The target is a DUF1934 family protein from Pseudostreptobacillus hongkongensis, possibly just one domain of it. Its site consists mostly of strands, with adjoining loops, and mixes hydrophobic and charged side chains.

Target sequence: MEIEFLNLLDNERSVHNIECLMKENKYKFSIEKDEYEISIFDNELHISRMGEISYINKHKKGKITKSNMSLKDMSFDVYIVTTKLDIDDKNINLMYNMYTDRNAINLISSFDIKIKF

The starting binder was a 119-residue nanobody: EVQLVESGGGLVQPGGSLRLSCAASGRTSGIAIRGWFRQAPGQEREFVALILVNYGRTDYSDSAKGRFTISRDNAKNTVYLQMNSLKPEDTGVYFCAAFRLSPESRLYWGQGTQVTVSS

Co-folded model of the target and the binder:
């Protein structure tokens, strides 16, 4: 599996070529110390991370979704607007924006994630 | 990469005050949270204070509440920790931190500034 993270605000890019475990609709993998799980549904993609910072991001095109991010004893909410979600047998293409407010006014970050199986 | 540089540490008597500063540089876009942690000799690094960049919402450890204030100057890309009513147990190295919001989210750390509260 190849996964590419592109930050659309500053063009920072990372690419990982890693082995994943597939079970049903889920793909599990690790990057360094952090464990990730991608769950594929009909019109949704969930990305979870367990590590120093933990989250579950739910991506559904045309919807504002909420993610709670946790760091030790602290947590905070971010709001996700998914602008692209294309899934086929070999590829996932995901684009989204993150905000601190439910009305999506204060843009914090923007990402393009490409996954190749 | 994000670079964080702390300043303002020193020696102070009990009951005194210090103001710490932390300047951020480099790839600072997407920083959602800035914060302060501290570490006494032989102890783990512990949370002190945080601030959410956009709304200025703050949170404090129980030991910092009522004595410490975190603030931000957006134009200088700098956060501050105002420490009042200092006690000997506040002694330690104070690290600033930045949380950059990404799928691979990580904490970035400064090198630390020493605070010593002693008679």
């Amino acid at each position: 599996m190849e996964i590419e993270f592109l930050n659309l605000l500053d063009n920072e890019r990372s690419v990982h070529n890693i082995e994943c475990l597939m079970k049903e609709n889920k793909y599990k993998f690790s990057i360094e110390k952090d464990e990730y799980e991608i769950s594929i549904f009909d019109n949704e993609l969930h990305i979870s991370r367990m590590g120093e910072i933990s989250y579950i991001n739910k991506h559904k095109k045309g919807k504002i979704t909420k993610s709670n991010m946790s760091l030790k004893d602290m947590s905070f909410d971010v709001y996700i607007v998914t602008t692209k979600l294309d899934i086929d047998d070999k590829n996932i293409n995901l684009m989204y924006n993150m905000y601190t407010d439910r009305n999506a006014i204060n843009l914090i970050s923007s990402f393009d994630i490409k996954i190749k199986f | 990469e994000v670079q964080l540089v702390e300043s303002g540490g020193g020696l102070v008597q009990p009951g005194g005050s210090l103001r710490l500063s932390c300047a951020a540089s480099g790839r600072t876009s997407g920083i959602a949270i800035r914060g302060w942690f501290r570490q006494a000799p032989g102890q783990e690094r512990e949370f002190v204070a945080l601030i959410l960049v956009n709304y200025g919402r703050t949170d404090y450890s129980d030991s910092a509440k009522g004595r410490f204030t975190i603030s931000r100057d957006n134009a200088k890309n700098t956060v501050y920790l105002q420490m009042n009513s200092l006690k000997p147990e506040d002694t330690g190295v104070y690290f600033c931190a930045a949380f950059r919001l990404s799928p691979e989210s990580r904490l970035y750390w400064g090198q630390g500034t020493q605070v010593t509260v002693s008679s």

Every structure and verdict here came from calculation, and no affinity was measured. Numbering is sequential along each chain, not an antibody scheme. Mutations were always in the binder, and each mutant was built on and compared with the best design so far.

The first mutant, p.Ile33Glu with p.Pro103Leu, was predicted to weaken binding severely. No reliable pose emerged. In CDR1, Ile33 had rested on target Phe76, while CDR3's Pro103 had met target Phe5, Phe111 and Ile113. A charge beside an aromatic ring could be costly, but neither mutation was isolated.

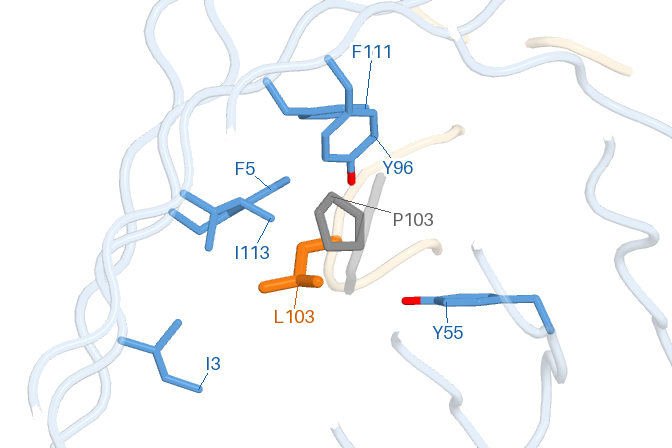
Position 103 in p.Pro103Leu near target Phe5, Phe111 and Ile113, with the old side chain gray, the new one orange and target residues blue. Here and below, any dashes link polar atoms that lie close in one sampled model; the description keeps to bonds found in a majority of the models.

Combining p.Pro103Ala and p.Ser105Asp in CDR3 was expected to hurt. Asp105 gained a salt bridge to target Arg49 but lacked serine's contact with target Ile53. Alanine kept only target Phe5 and lost backbone hydrogen bonds to target Tyr36 and Tyr55, so the new charge pair apparently did not cover the losses.

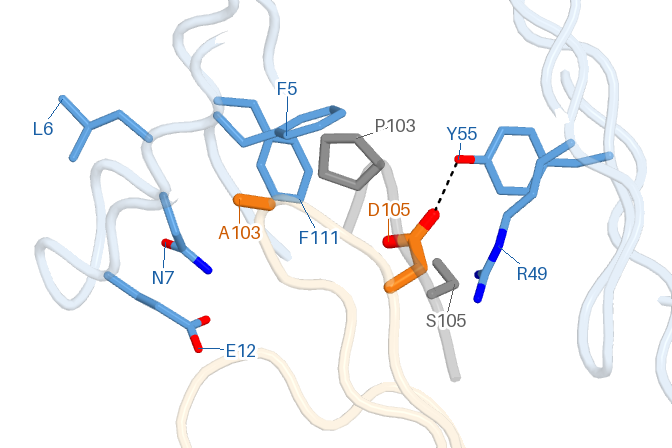
p.Pro103Ala and p.Ser105Asp near target Phe5, Arg49 and Tyr55, with the old binder overlaid on the new pose.

With p.Glu104Ile as its partner, p.Pro103Ala gave a poorer predicted binder. Alanine again held only target Phe5. Ile104 lay against target His16 and Ile31 but could not reproduce glutamate's hydrogen bonds to target Ser14 and His16.

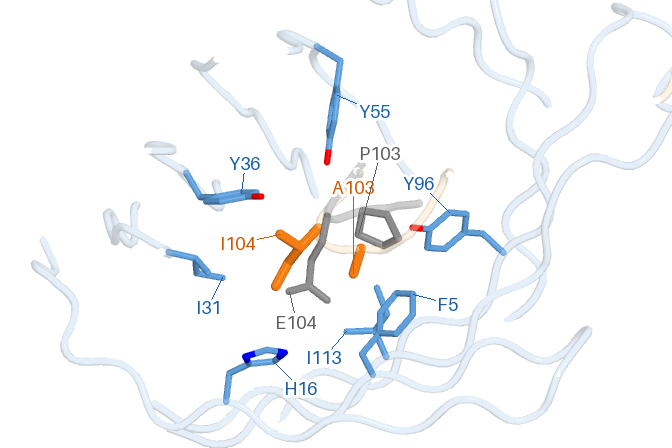
p.Pro103Ala and p.Glu104Ile near target Phe5, His16 and Ile31.

The pair p.Gly56Asn and p.Ser105Ile was predicted to strengthen binding and became the best design so far. Position 56 in CDR2 made no lasting contact either way. Ile105 retained the backbone hydrogen bond to target Arg49 and extended its packing from target Ile53 to target Tyr55, suggesting that hydrophobic bulk suited this spot.

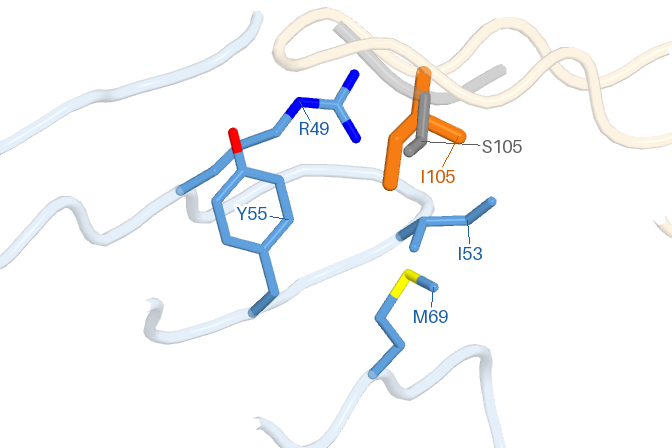
p.Ser105Ile near target Arg49, Ile53 and Tyr55.

The calculation strongly disfavored p.Tyr55Ile with p.Leu101Arg, finding no dependable pose. The binder's Tyr55 in CDR2 had covered target Thr100, Asn106 and Leu107, and CDR3's Leu101 had touched target Met69 and Ile108. Arginine may have suited those nonpolar neighbours badly.

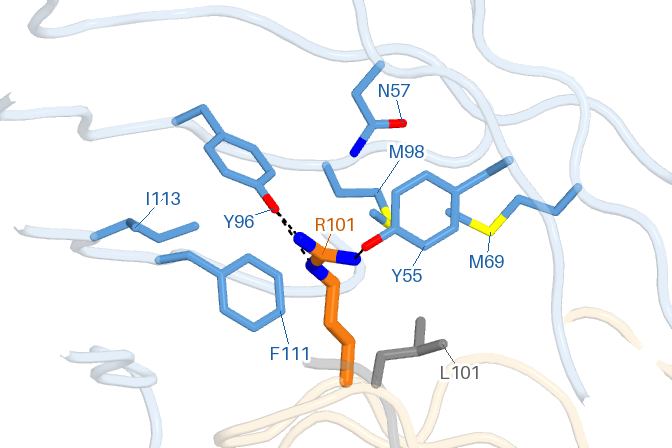
p.Leu101Arg near target Met69, Met98 and Phe111.

Together, p.Gly30Leu and p.Asn56Ser were expected to help, and both were carried forward. In CDR1, Leu30 settled against target Asp10, which glycine had only grazed. Ser56 hydrogen-bonded to target Thr100 and touched target Asn106, where asparagine had held nothing. Either could have contributed.

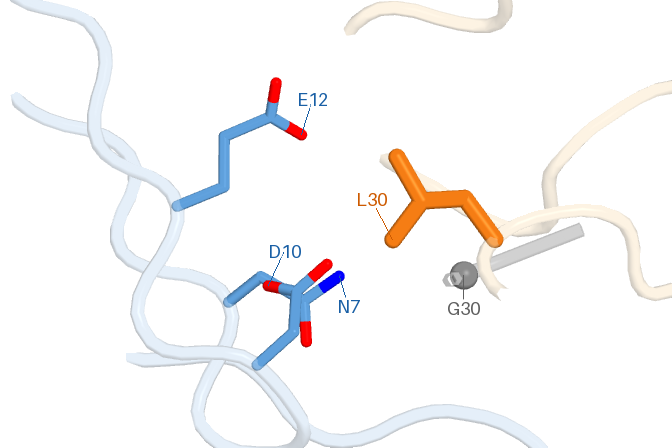
p.Gly30Leu near target Asn7, Asp10 and Glu12.

Introducing p.Tyr55Phe and p.Glu104Arg was predicted to be highly damaging. Phe55 reached target Asn106, whereas the tyrosine by now had no steady partner. Arg104 exchanged hydrogen bonds to target Ser14 and His16 for salt bridges to target Glu32 and Asp34. These plausible contacts did not explain so large a drop.

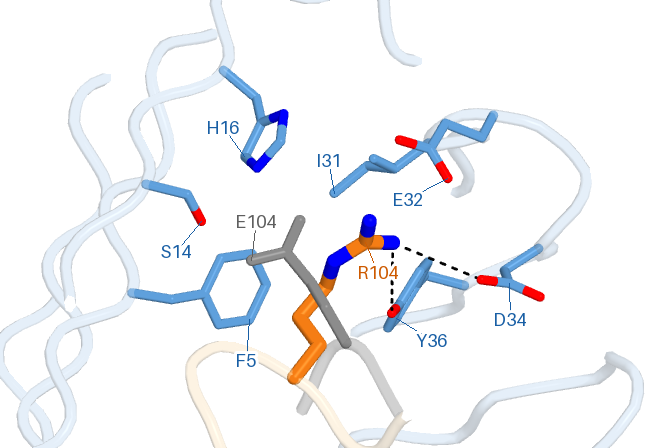
p.Glu104Arg near target Ser14, His16, Glu32 and Asp34.

A mutant carrying p.Ala32Pro, p.Leu50Asn, p.Leu52Phe and p.Leu107Ile was a poorer predicted binder. CDR1's Pro32 kept alanine's contact with target Ile108. In CDR2, Asn50 lost target Phe76, and Phe52 traded target Ile108 for Phe76. CDR3's Ile107 let go of target Leu71. Thinner hydrophobic coverage was a possible cause.

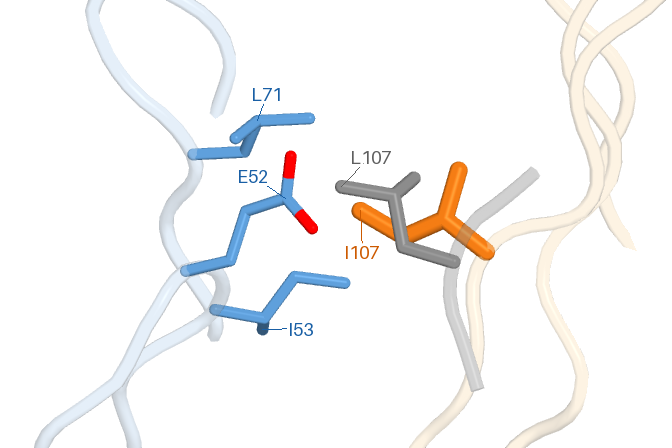
p.Leu107Ile near target Glu52, Ile53 and Leu71.

The calculation disfavored p.Ala32Leu with p.Pro103Gly. Leu32 added target Phe76 to its Ile108 contact, but the binder's Leu50 lost that same ring. Gly103 gave up proline's packing and backbone hydrogen bonds, only skimming the surface.

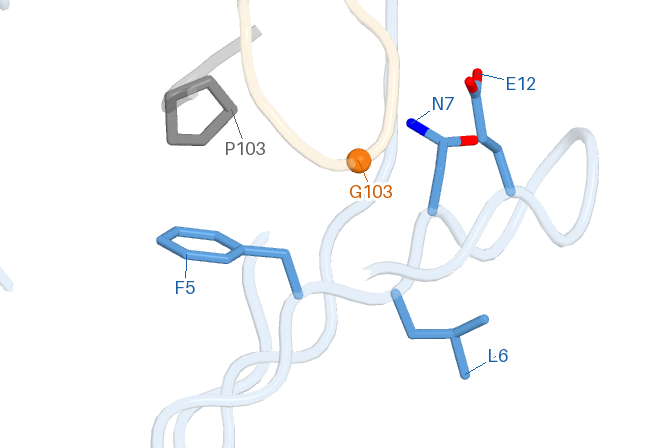
p.Pro103Gly near target Phe5, Asn7 and Glu12, with the old binder overlaid on the new pose.

Pairing p.Ser56Gly with p.Pro103Gly was predicted to be tolerated, with little change, and was not kept. Gly56 lost target Thr100 and Asn106, and Gly103 again made only faint contact, though the binder's Leu101 gained a backbone hydrogen bond to target Asn7. Proline thus looked dispensable, casting suspicion on Leu32 in the preceding mutant.

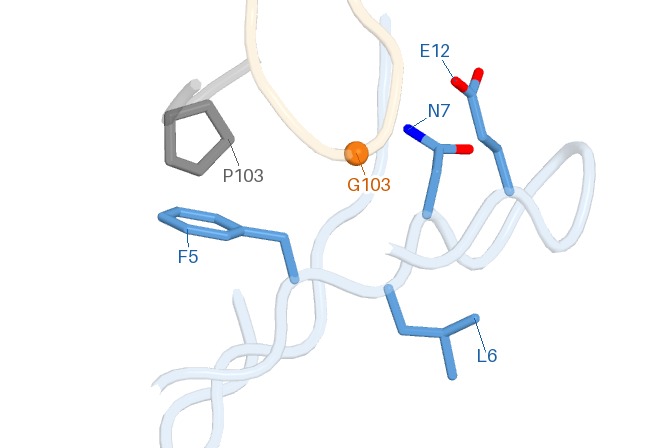
p.Pro103Gly beside target Phe5, Leu6 and Asn7, with the old binder superimposed on the new pose.

The mutations p.Leu52Ile and p.Ser102Tyr were expected to hurt badly. Ile52 kept target Thr100 but lost Ile108. In CDR3, serine had touched target Phe111, whereas tyrosine lay on target Glu12 and Arg13 and hydrogen-bonded to the target backbone. Its bulk may have displaced the loop.

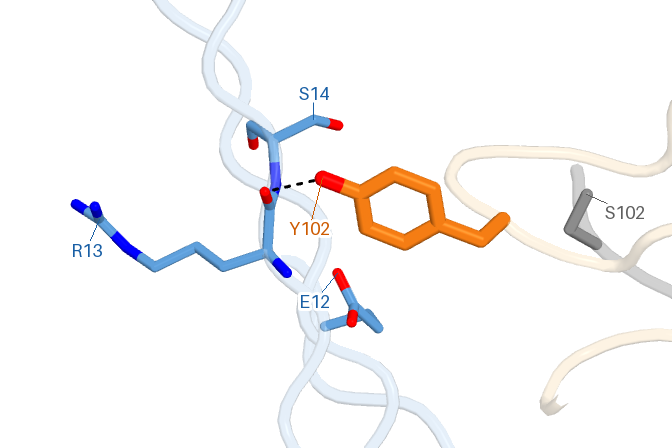
p.Ser102Tyr near target Glu12, Arg13 and Ser14, with the old binder overlaid on the new pose.

Predicted binding weakened sharply with p.Glu104Pro and p.Arg106Ser. Pro104 kept target Phe5 but lost the hydrogen bonds to target Ser14 and His16, and may have constrained the backbone. Position 106 in CDR3 had no stable contact before or after, making proline the likelier cause.

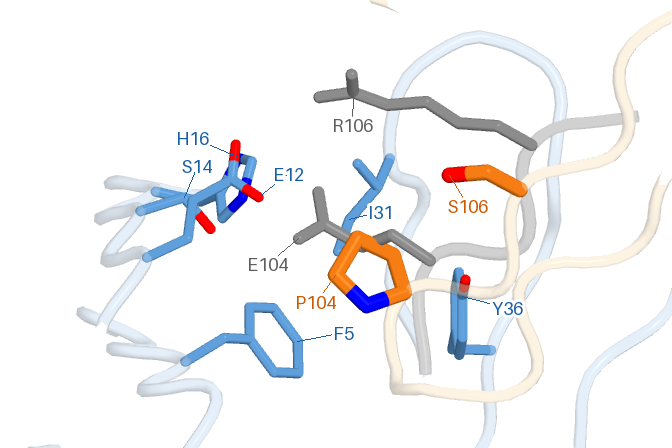
p.Glu104Pro and p.Arg106Ser near target Phe5, Ser14 and His16.

The combination of p.Tyr55Phe, p.Ser102Gly, p.Pro103Ala and p.Glu104Arg was predicted to be advantageous and became the best design so far. Phe55, replacing an unengaged tyrosine, covered target Thr100, Asn106 and Ile108. Gly102 left target Phe111 and made a backbone hydrogen bond to target Asn7. Ala103 kept target Phe5 but exchanged proline's other partners for target Glu12 and Arg13, including a backbone bond to Glu12. Arg104 left target Ser14 and His16, formed salt bridges to target Glu32 and Asp34, and hydrogen-bonded to target Tyr36, despite lying near target Arg49.

Phe55 and Arg104 had been strongly disfavored as a pair, so adding Gly102 and Ala103 reversed the prediction. Those small residues probably let CDR3 lie differently along the target strand.

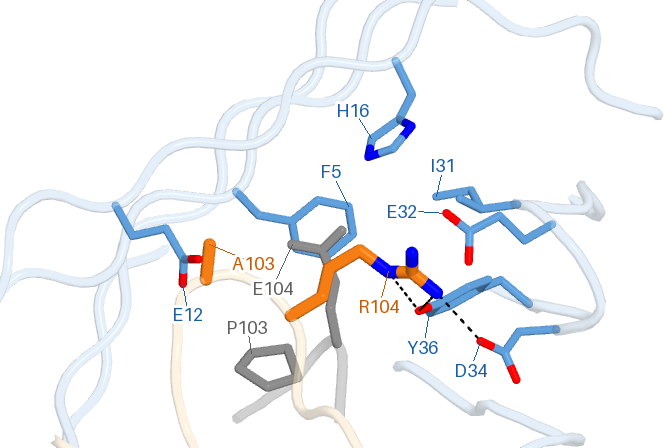
p.Pro103Ala and p.Glu104Arg near target Phe5, Glu12, Glu32 and Asp34, with the old binder overlaid on the new pose.

A much poorer predicted binder came from p.Ser29Pro, p.Leu30Phe, p.Leu52Pro and p.Phe99Asn. Phe30 preserved contact with target Leu9 and Asp10, but Pro29 lost a faint touch on Asp10 and Pro52 left target Thr100. CDR3's Phe99 had spanned target Ile53, Leu71, Met74 and Phe76, a greasy patch that small, polar asparagine scarcely reached.

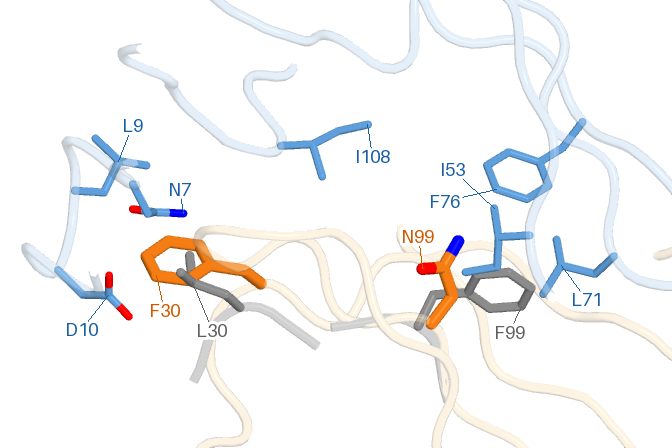
p.Leu30Phe and p.Phe99Asn near target Leu9, Asp10, Ile53 and Phe76.

Adding p.Ala32Leu and p.Asn54Glu was expected to hurt. Leu32 pressed on target Phe76 and Ile108, where alanine had only brushed Ile108, and CDR2's previously unengaged position 54 also reached Ile108. However, the binder's framework Phe37 lost target Leu71 and Met74, hinting that extra bulk shifted the interface.

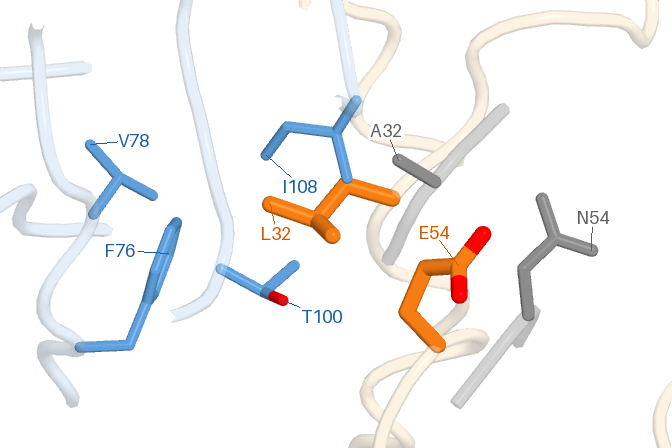
p.Ala32Leu and p.Asn54Glu near target Phe76 and Ile108.

The set p.Ile33Glu, p.Leu50Pro, p.Leu52Met and p.Asp59Ser was predicted to be very damaging. None of the new residues held a contact. Ile33 had packed against target Phe76, Leu50 against target Met74 and Phe76, and Leu52 against target Thr100, while CDR2's Asp59 had grazed target Ser75. Losing that hydrophobic cover probably mattered most.

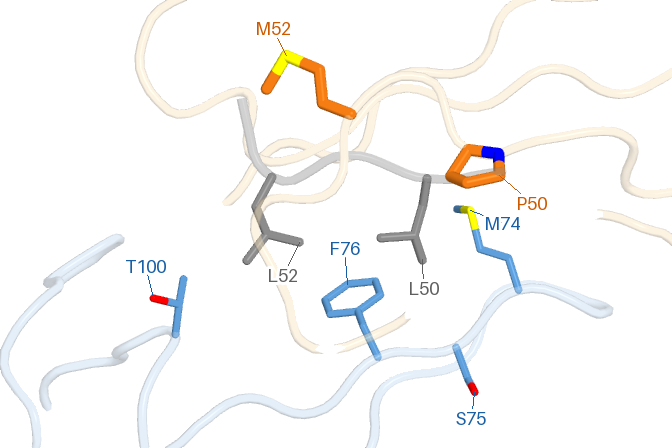
p.Leu50Pro and p.Leu52Met near target Met74, Phe76 and Thr100.

With p.Asn54Glu and p.Phe99Leu, predicted binding was essentially unchanged, and neither was adopted. Position 54 had no steady partner either way. Leu99 retained target Ile53 and Phe76 while losing Leu71 and Met74, suggesting that hydrophobicity mattered more here than aromaticity.

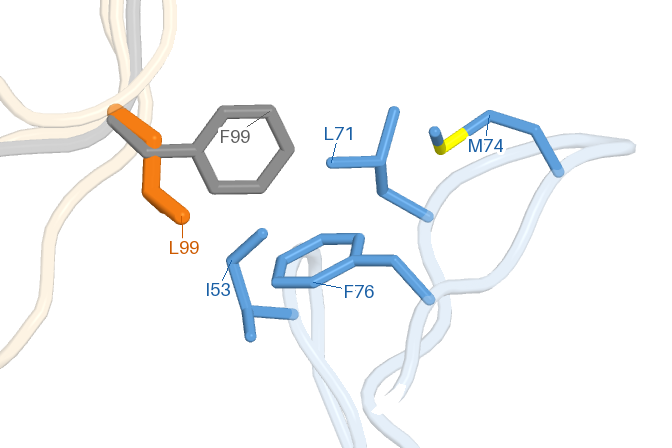
p.Phe99Leu near target Ile53, Leu71, Met74 and Phe76.

The mutant with p.Ala32Leu and p.Leu52Tyr was disfavored by the calculation. Leu32 again reached target Phe76 and Ile108, while Tyr52 abandoned target Thr100 and hardly met Phe76. Binder framework packing on target Lys72 and Asp73 was rearranged, possibly through crowding.

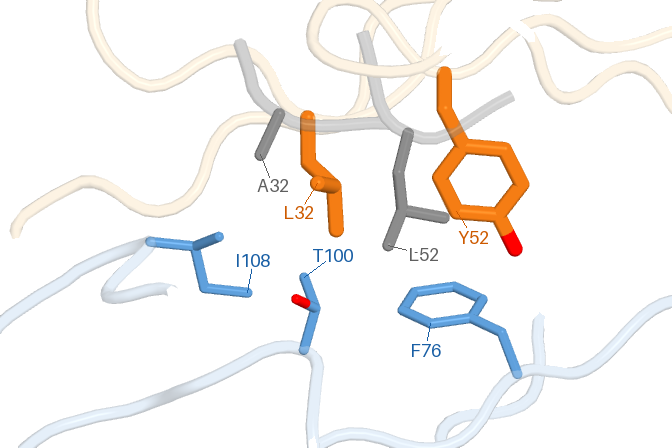
p.Ala32Leu and p.Leu52Tyr near target Phe76, Thr100 and Ile108.

Combining p.Leu50Val, p.Phe55Tyr, p.Leu101Gly and p.Ala103Val was predicted to weaken binding greatly. Val50 lost target Phe76, and the binder's Tyr55 kept only target Asn106. Gly101 preserved backbone bonds to target Asn7 and Ser109 but lost leucine's packing, while Val103 lost target Phe5 and the backbone bond to Glu12. The cost could not be assigned to any one mutation.

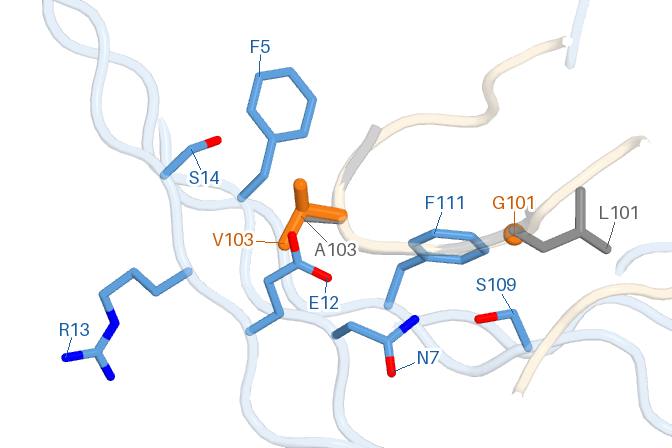
p.Ala103Val and p.Leu101Gly near target Phe5, Asn7, Glu12 and Ser109.

The best design overall carried p.Gly30Leu, p.Tyr55Phe, p.Gly56Ser, p.Ser102Gly, p.Pro103Ala, p.Glu104Arg and p.Ser105Ile. It was a far better predicted binder than the start, with a confidently modelled interface.

Its sequence: EVQLVESGGGLVQPGGSLRLSCAASGRTSLIAIRGWFRQAPGQEREFVALILVNFSRTDYSDSAKGRFTISRDNAKNTVYLQMNSLKPEDTGVYFCAAFRLGARIRLYWGQGTQVTVSS

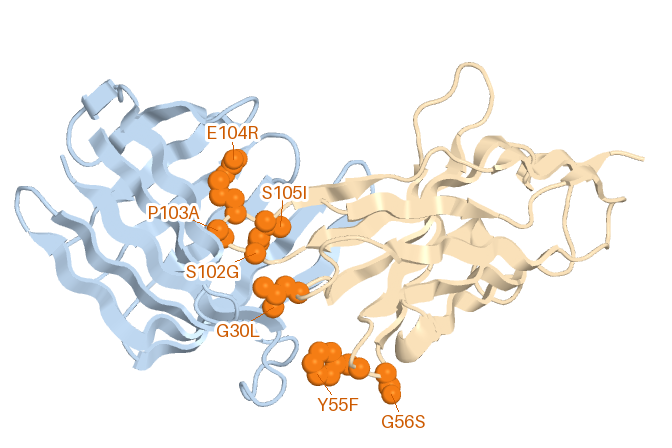
The whole final complex, with the target pale blue, the binder pale orange and side chains that differ from the start as orange spheres.

The predictions favored hydrophobic cover over target Ile53, Leu71, Met74 and Phe76, supplied by binder Ile33, Phe37, Phe47, Leu50, Ile105, Leu107 and phenylalanine or leucine at 99. Around target Thr100 and Ile108, they favored binder Leu52, Phe55 and Leu101, and beside target Leu9 and Asp10, binder Leu30.

In CDR3, they favored backbone hydrogen bonds to target Asn7, Glu12 and Ser109, with small residues at binder positions 102 and 103. Binder Arg27 and Arg100 complemented the acidic target Asp10 and Glu12 region. Binder Arg104 paired with target Glu32 and Asp34, but was favored only alongside Gly102 and Ala103.

Disfavored designs included those with charge at binder position 33 or 101, asparagine at 99, tyrosine at 102, proline at 104, anything larger than alanine at 32, or replacements for Leu50 and Leu52. Because mutations always came in groups, these preferences remain inferences, and extra contacts alone did not ensure better predicted binding.